# Mutating a minibinder against an acetyltransferase

The target is an acetyltransferase.

Target sequence: MNGTASIDARLAVRAYRPSDCAACALIYVRARIVAFPWRPATSFALADFERDSQDESVLVAERDGQVVGLLSVCPDERFIHLLFVDPDHHRTGVGRRLLAHALEALGPRVWLKCQQKNLPALAFYRSQGWSVTPGGADEVGPWSYVASPAANVAQP

Starting binder: MEEEEIEEELERLLKKFLEAIKRFEEEGDIEELKEILQELVVFATANHRGSSELYSAFKRAYSLLMLAKENGGDFLEVFQR

All structures and outcomes here are computed predictions rather than measurements, and real binding may differ.

## 1. V41I

Q: Binder V41, in helix 2, grazes target V29 and R30. Does V41I damage the interface?

A: Yes, predicted binding suffers. Isoleucine rests against target L26 and L46 instead, so its extra bulk may seat the helix less comfortably. The starting design remains the parent, the best design so far, on which the next candidate builds.

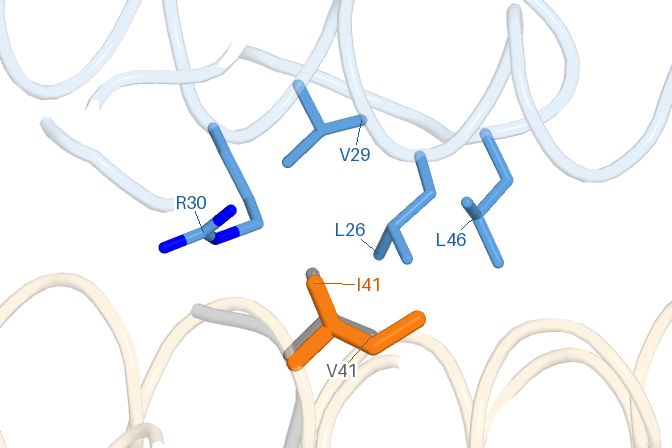
V41I beside target L26, V29, R30 and L46, with the old side chain gray, the new one orange and target residues blue. In every panel, a dashed line is a polar contact in that particular model; the text counts only contacts that most of the models share.

## 2. S56N

Q: Binder S56, in helix 3, makes no lasting target contact. What happens to binding with S56N?

A: Predicted binding increases. The longer asparagine just reaches target Q66, a plausible polar partner, though so faint a contact is a thin explanation. S56N carries forward.

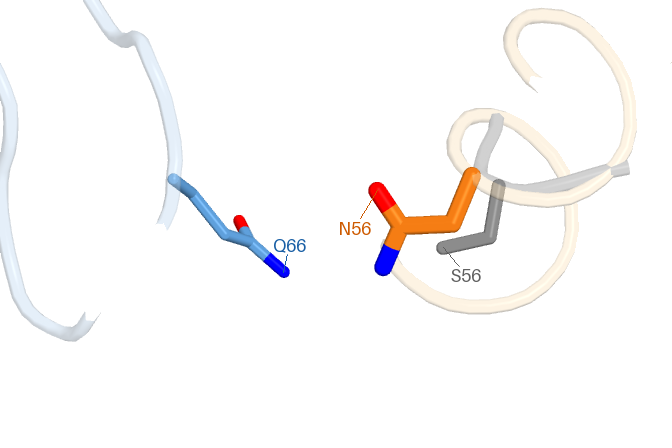
S56N beside target Q66.

## 3. K15E+S52Q+Y55K+M66L

Q: In binder helix 3, Y55 lies against target R30 and M66 grazes target E50. Binder K15 and S52 have no regular target partners. How does K15E+S52Q+Y55K+M66L affect the favorability of binding?

A: It goes up in the model, making this candidate the parent. Binder K55 forms salt bridges with target D86 and D88 and lies along target L26 and R30, despite the arginine's like charge. Binder Q52 hydrogen-bonds to target Q66, binder L66 meets target C21, and E15 stays off the interface. Better charge pairing, hydrogen bonding or packing could each contribute.

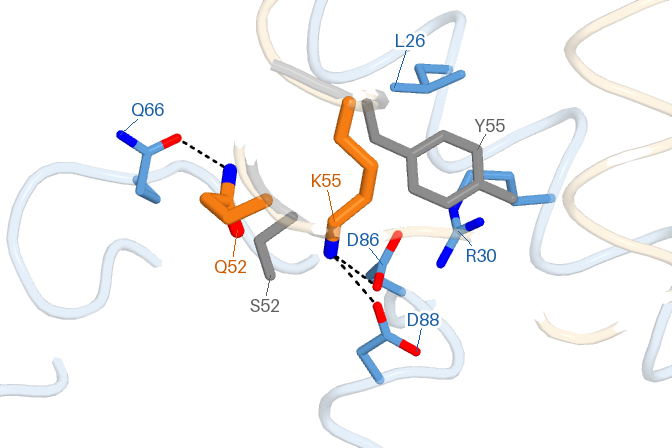
Y55K and S52Q with target L26, R30, Q66, D86 and D88.

## 4. T45N+K55E+F58V+Y62W

Q: Binder T45 contacts target R30 and I33, and binder K55 holds the salt bridges. Binder F58 covers target L26, while binder Y62 sits against target A22, A25 and L46, hydrogen-bonding to that leucine's backbone. Is T45N+K55E+F58V+Y62W stronger or weaker than the parent?

A: Far weaker, the model predicts, and the parent stays. No reliable bound arrangement emerges. Glutamate facing target D86 and D88 could be repelled, but the other mutations may share the blame.

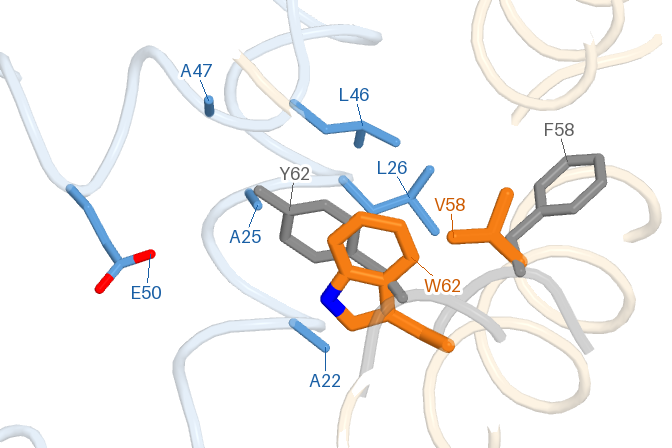
Y62W and F58V laid onto the parent's pose, with target A22, A25, L26, L46, A47 and E50.

## 5. Q38L+G50W+K55V+Y62W

Q: Binder Q38, in helix 2, hydrogen-bonds to the target backbone at F44 and L46, and G50, in a binder loop, skims target R30 and D88. Binder K55 and Y62 sit as before. Does Q38L+G50W+K55V+Y62W retain less affinity than the parent?

A: Yes, predicted affinity is far lower, and the candidate is dropped. The binder shifts: its L38 only brushes target V29 and F44, and its V55 loses contact. Binder W50 leans on target L26 and R30, and binder W62 on target C21, A22 and A25. Lost polar bonds and two bulky tryptophans are both plausible causes.

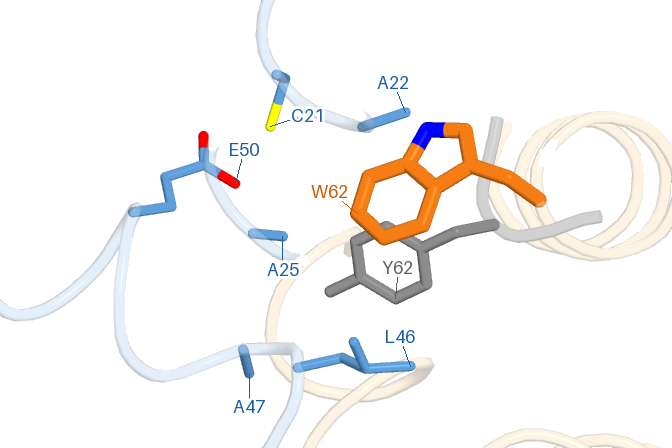
Y62W with target C21, A22, A25, L46, A47 and E50.

## 6. A46V+F58L+E70K

Q: Binder F58, in helix 3, rests on target L26, while binder A46 and E70 lack consistent target contacts. Is A46V+F58L+E70K tolerated without loss of affinity?

A: Yes, predicted affinity even improves, and this becomes the parent. Binder L58 still meets target L26, binder V46 grazes target I33 and A41, and K70 stays clear. Binder V41 also takes over from L37 against target L46. Replacing the ring with a smaller aliphatic group may let the helices settle better.

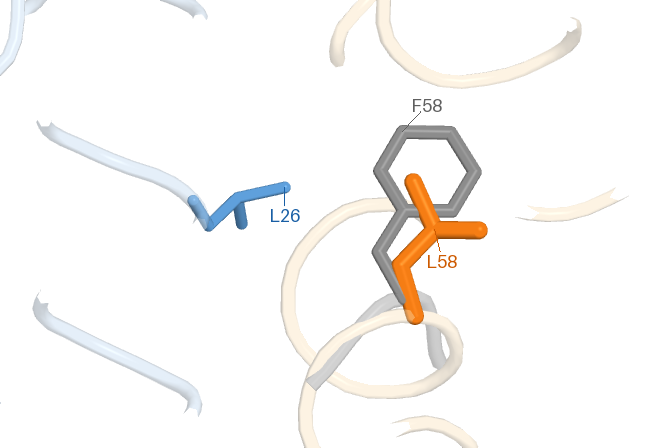
F58L beside target L26.

## 7. Q38K+G50K+K59L+L66K

Q: Binder K59 stretches across target A22, A23 and L26 and hydrogen-bonds to target Q66. Binder L66 touches target C21, while binder Q38 holds the target backbone and G50 skims target R30 and D88. Does Q38K+G50K+K59L+L66K damage the interface?

A: Yes, predicted binding suffers badly, so the parent stands. The model cannot place the binder with confidence. Losing the glutamine's hydrogen bonds or bringing lysine near target R30 might be responsible, but neither is tested alone.

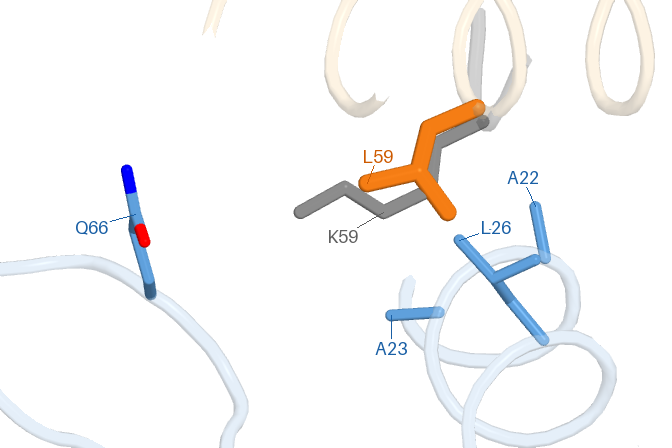
K59L with target A22, A23, L26 and Q66.

## 8. K55I+L67Y+L76S+R81D

Q: Binder K55 pairs with target D86 and D88 and touches target L26 and R30. Binder L67, L76 and R81 lie off the interface. What happens to binding with K55I+L67Y+L76S+R81D?

A: Predicted binding stays about level, and the parent is kept. Isoleucine gives up the salt bridges but still contacts target L26 and R30, and the other new residues stay clear. The bridges appear dispensable, perhaps because removing the charge also relieves repulsion from target R30.

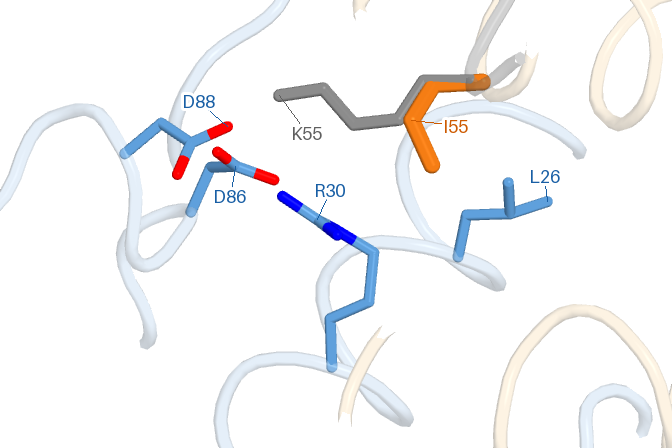
K55I with target L26, R30, D86 and D88.

## 9. E3P

Q: Binder E3, near the start of helix 1, has no stable target contact. How does E3P affect the favorability of binding?

A: It falls steeply in the prediction, and the mutation is discarded. Proline makes no target contact either, though binder L58 loses target L26 and binder L37 regains target L46. Proline can disturb a helix, but the contacts do not explain so large a drop.

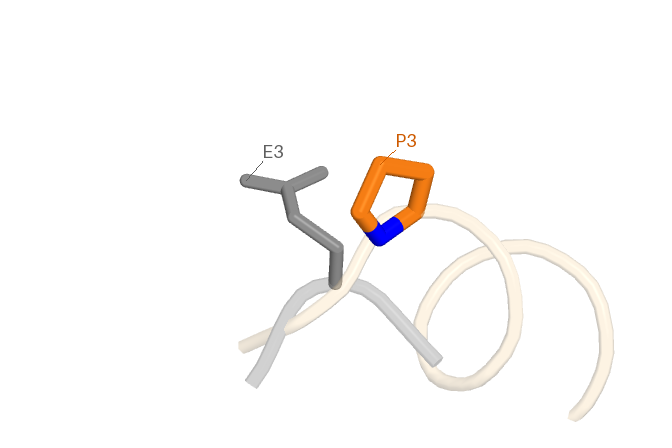
E3P, with no target residue close enough to draw.

## 10. K34E+K59I+N71H

Q: Binder K59 spans target A22, A23 and L26 and bonds to target Q66, whereas binder K34 and N71 have no regular target partners. Is K34E+K59I+N71H stronger or weaker than the parent?

A: Neither: it is predicted to be about on par, so the parent stays. Binder I59 keeps the nonpolar contacts without the hydrogen bond, H71 stays clear, and E34 brushes target A47. The lysine's charged tip therefore seems optional.

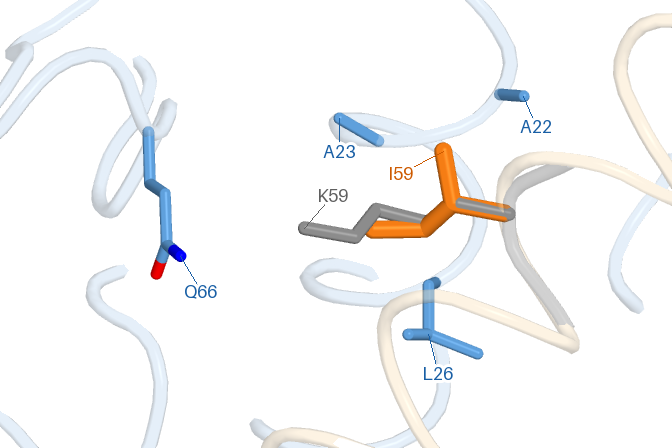
K59I with target A22, A23, L26 and Q66.

## 11. Q38Y

Q: Binder Q38 lies against target A45 and hydrogen-bonds to the backbone of target F44 and L46. Does Q38Y retain less affinity than the parent?

A: Yes, it is predicted to retain far less and is not kept. Tyrosine rests on target F44 and bonds to the backbone of target A41 and F44, losing the bond to L46. Binder V41, K55 and K59 also lose some packing. Glutamine's amide can donate and accept hydrogen bonds at a spacing that probably suits this backbone, which a hydroxyl on a rigid ring cannot copy.

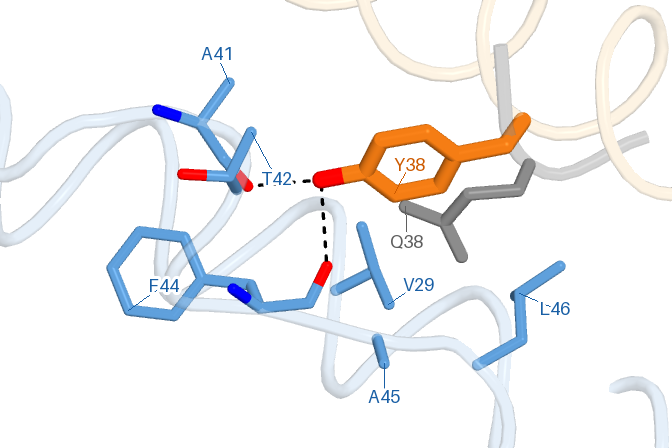
Q38Y with target V29, A41, T42, F44, A45 and L46.

## 12. L14I

Q: Binder L14, in helix 1, sits off the interface. Is L14I tolerated without loss of affinity?

A: Yes, with predicted affinity essentially unchanged, and the parent stays. Isoleucine is similarly hydrophobic and also makes no target contact, which likely explains the tolerance. Binder Y62 regains its hydrogen bond to the target L46 backbone, without evident benefit.

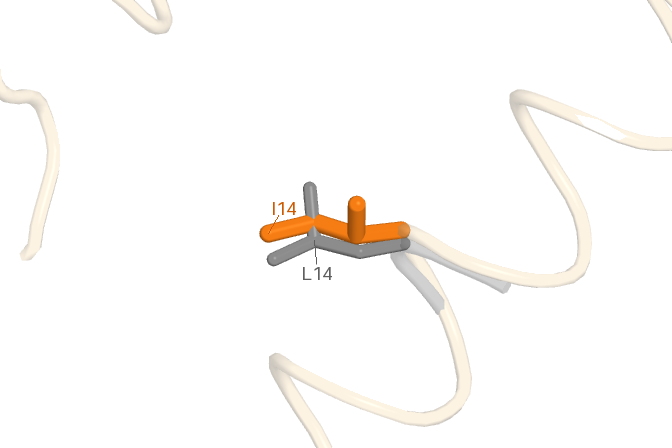
L14I, with no target residue near enough to show.

## 13. L58I

Q: Binder L58 presses against target L26. Does L58I damage the interface?

A: No, binding is expected to hold, and the parent is unchanged. Isoleucine only skims target L26, while binder V42 picks up target T42. Either aliphatic shape seems to fit here.

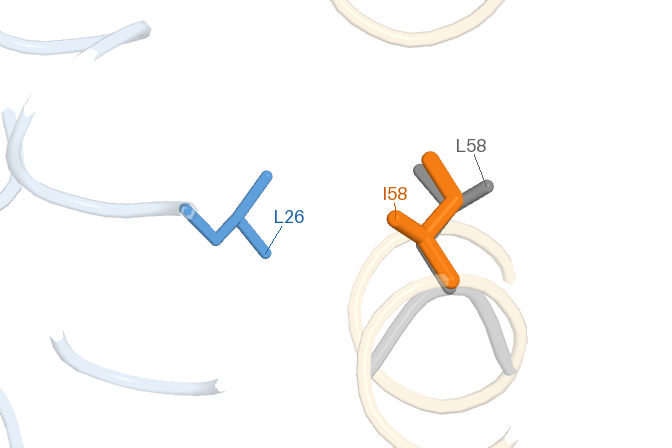
L58I beside target L26.

## 14. V42S

Q: Binder V42, in helix 2, nestles against target I33 and A41. What happens to binding with V42S?

A: Predicted binding decreases, so valine stays. Serine scarcely reaches those two residues, and binder V41 and L58 lose their hold on target L46 and L26, respectively. A small polar side chain probably covers this hydrophobic patch poorly.

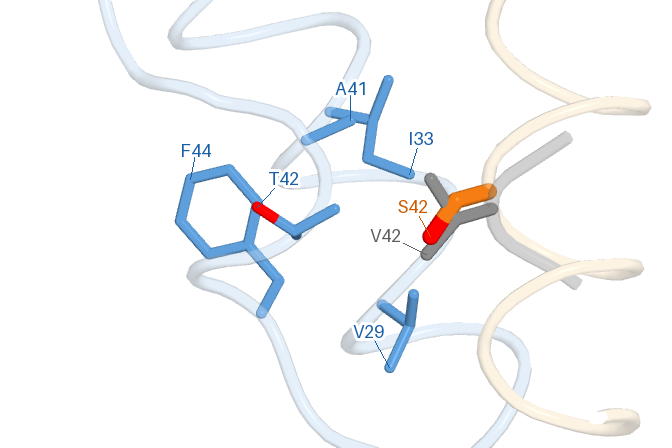
V42S with target V29, I33, A41, T42 and F44.

## 15. A44I+A57Y+K59T

Q: Binder A44 and A57 make no lasting target contacts, while binder K59 reaches target A22, A23, L26 and Q66. How does A44I+A57Y+K59T affect the favorability of binding?

A: It is about unaffected in the model, and the parent remains. Binder T59 keeps only target A22 and A23, binder I44 grazes target R30, and Y57 stays clear. Packing on target L26 and L46 thins without apparent cost, so such losses alone probably do not explain the earlier drops.

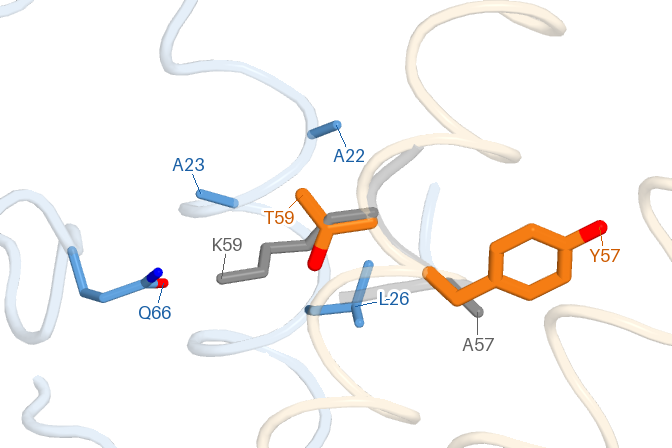
K59T and A57Y with target A22, A23, L26 and Q66.

## 16. L58F

Q: Binder L58 sits on target L26. Is L58F, which restores the starting residue, stronger or weaker than the parent?

A: Weaker, by prediction, so leucine stays. The ring still contacts target L26, but binder L37 again replaces V41 against target L46. This reversal suggests that F58L contributes to the gain in candidate 6, perhaps because phenylalanine is too bulky for the best fit.

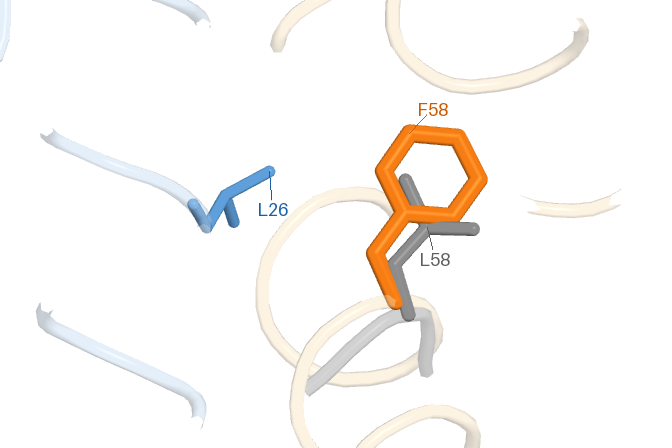
L58F beside target L26.

## The final design

The overall best is candidate 6, which carries K15E+A46V+S52Q+Y55K+S56N+F58L+M66L+E70K. It is predicted to bind far better than the starting design, with a confidently modelled interface.

Final binder: MEEEEIEEELERLLEKFLEAIKRFEEEGDIEELKEILQELVVFATVNHRGSQELKNALKRAYSLLLLAKKNGGDFLEVFQR

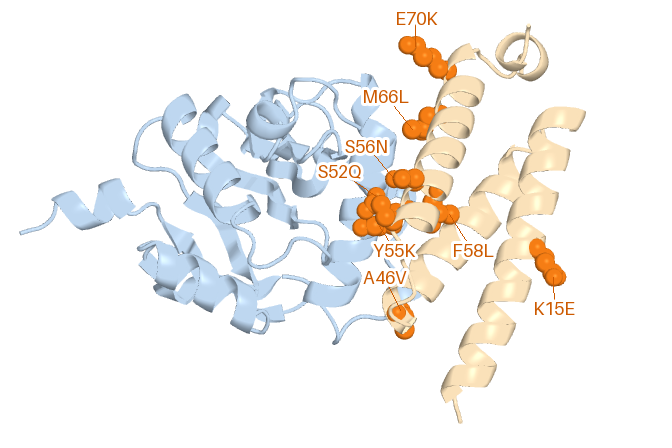
The final complex, with the target pale blue, the binder pale orange and side chains that differ from the start as orange spheres.

## What this target wants from a binder

The predictions favor an interface carried by binder helices 2 and 3. On helix 2, they favor glutamine at 38 to hydrogen-bond with the backbone of target F44 and L46. Compact hydrophobic residues suit the next turn: binder V41 against target L26, V29 and L46, and binder V42 against target I33 and A41.

On helix 3, they favor leucine or isoleucine at 58, facing target L26. Binder position 55 accepts lysine, which pairs with target D86 and D88, or isoleucine, which keeps only the packing. Position 59 accepts lysine, isoleucine or threonine over target A22 and A23. Binder T45, Y62 and L66 complete the interface, but they change only alongside other residues, so their individual needs remain uncertain.

The predictions argue against tyrosine at binder position 38, isoleucine at 41, serine at 42, phenylalanine at 58 and, for unclear reasons, proline at 3. Every candidate that replaces binder Q38, G50 or Y62 is predicted to bind far worse, though only Q38 is tested alone. Overall, the model prefers a binder that keeps that glutamine and covers the target's hydrophobic surface mostly with modest aliphatic side chains.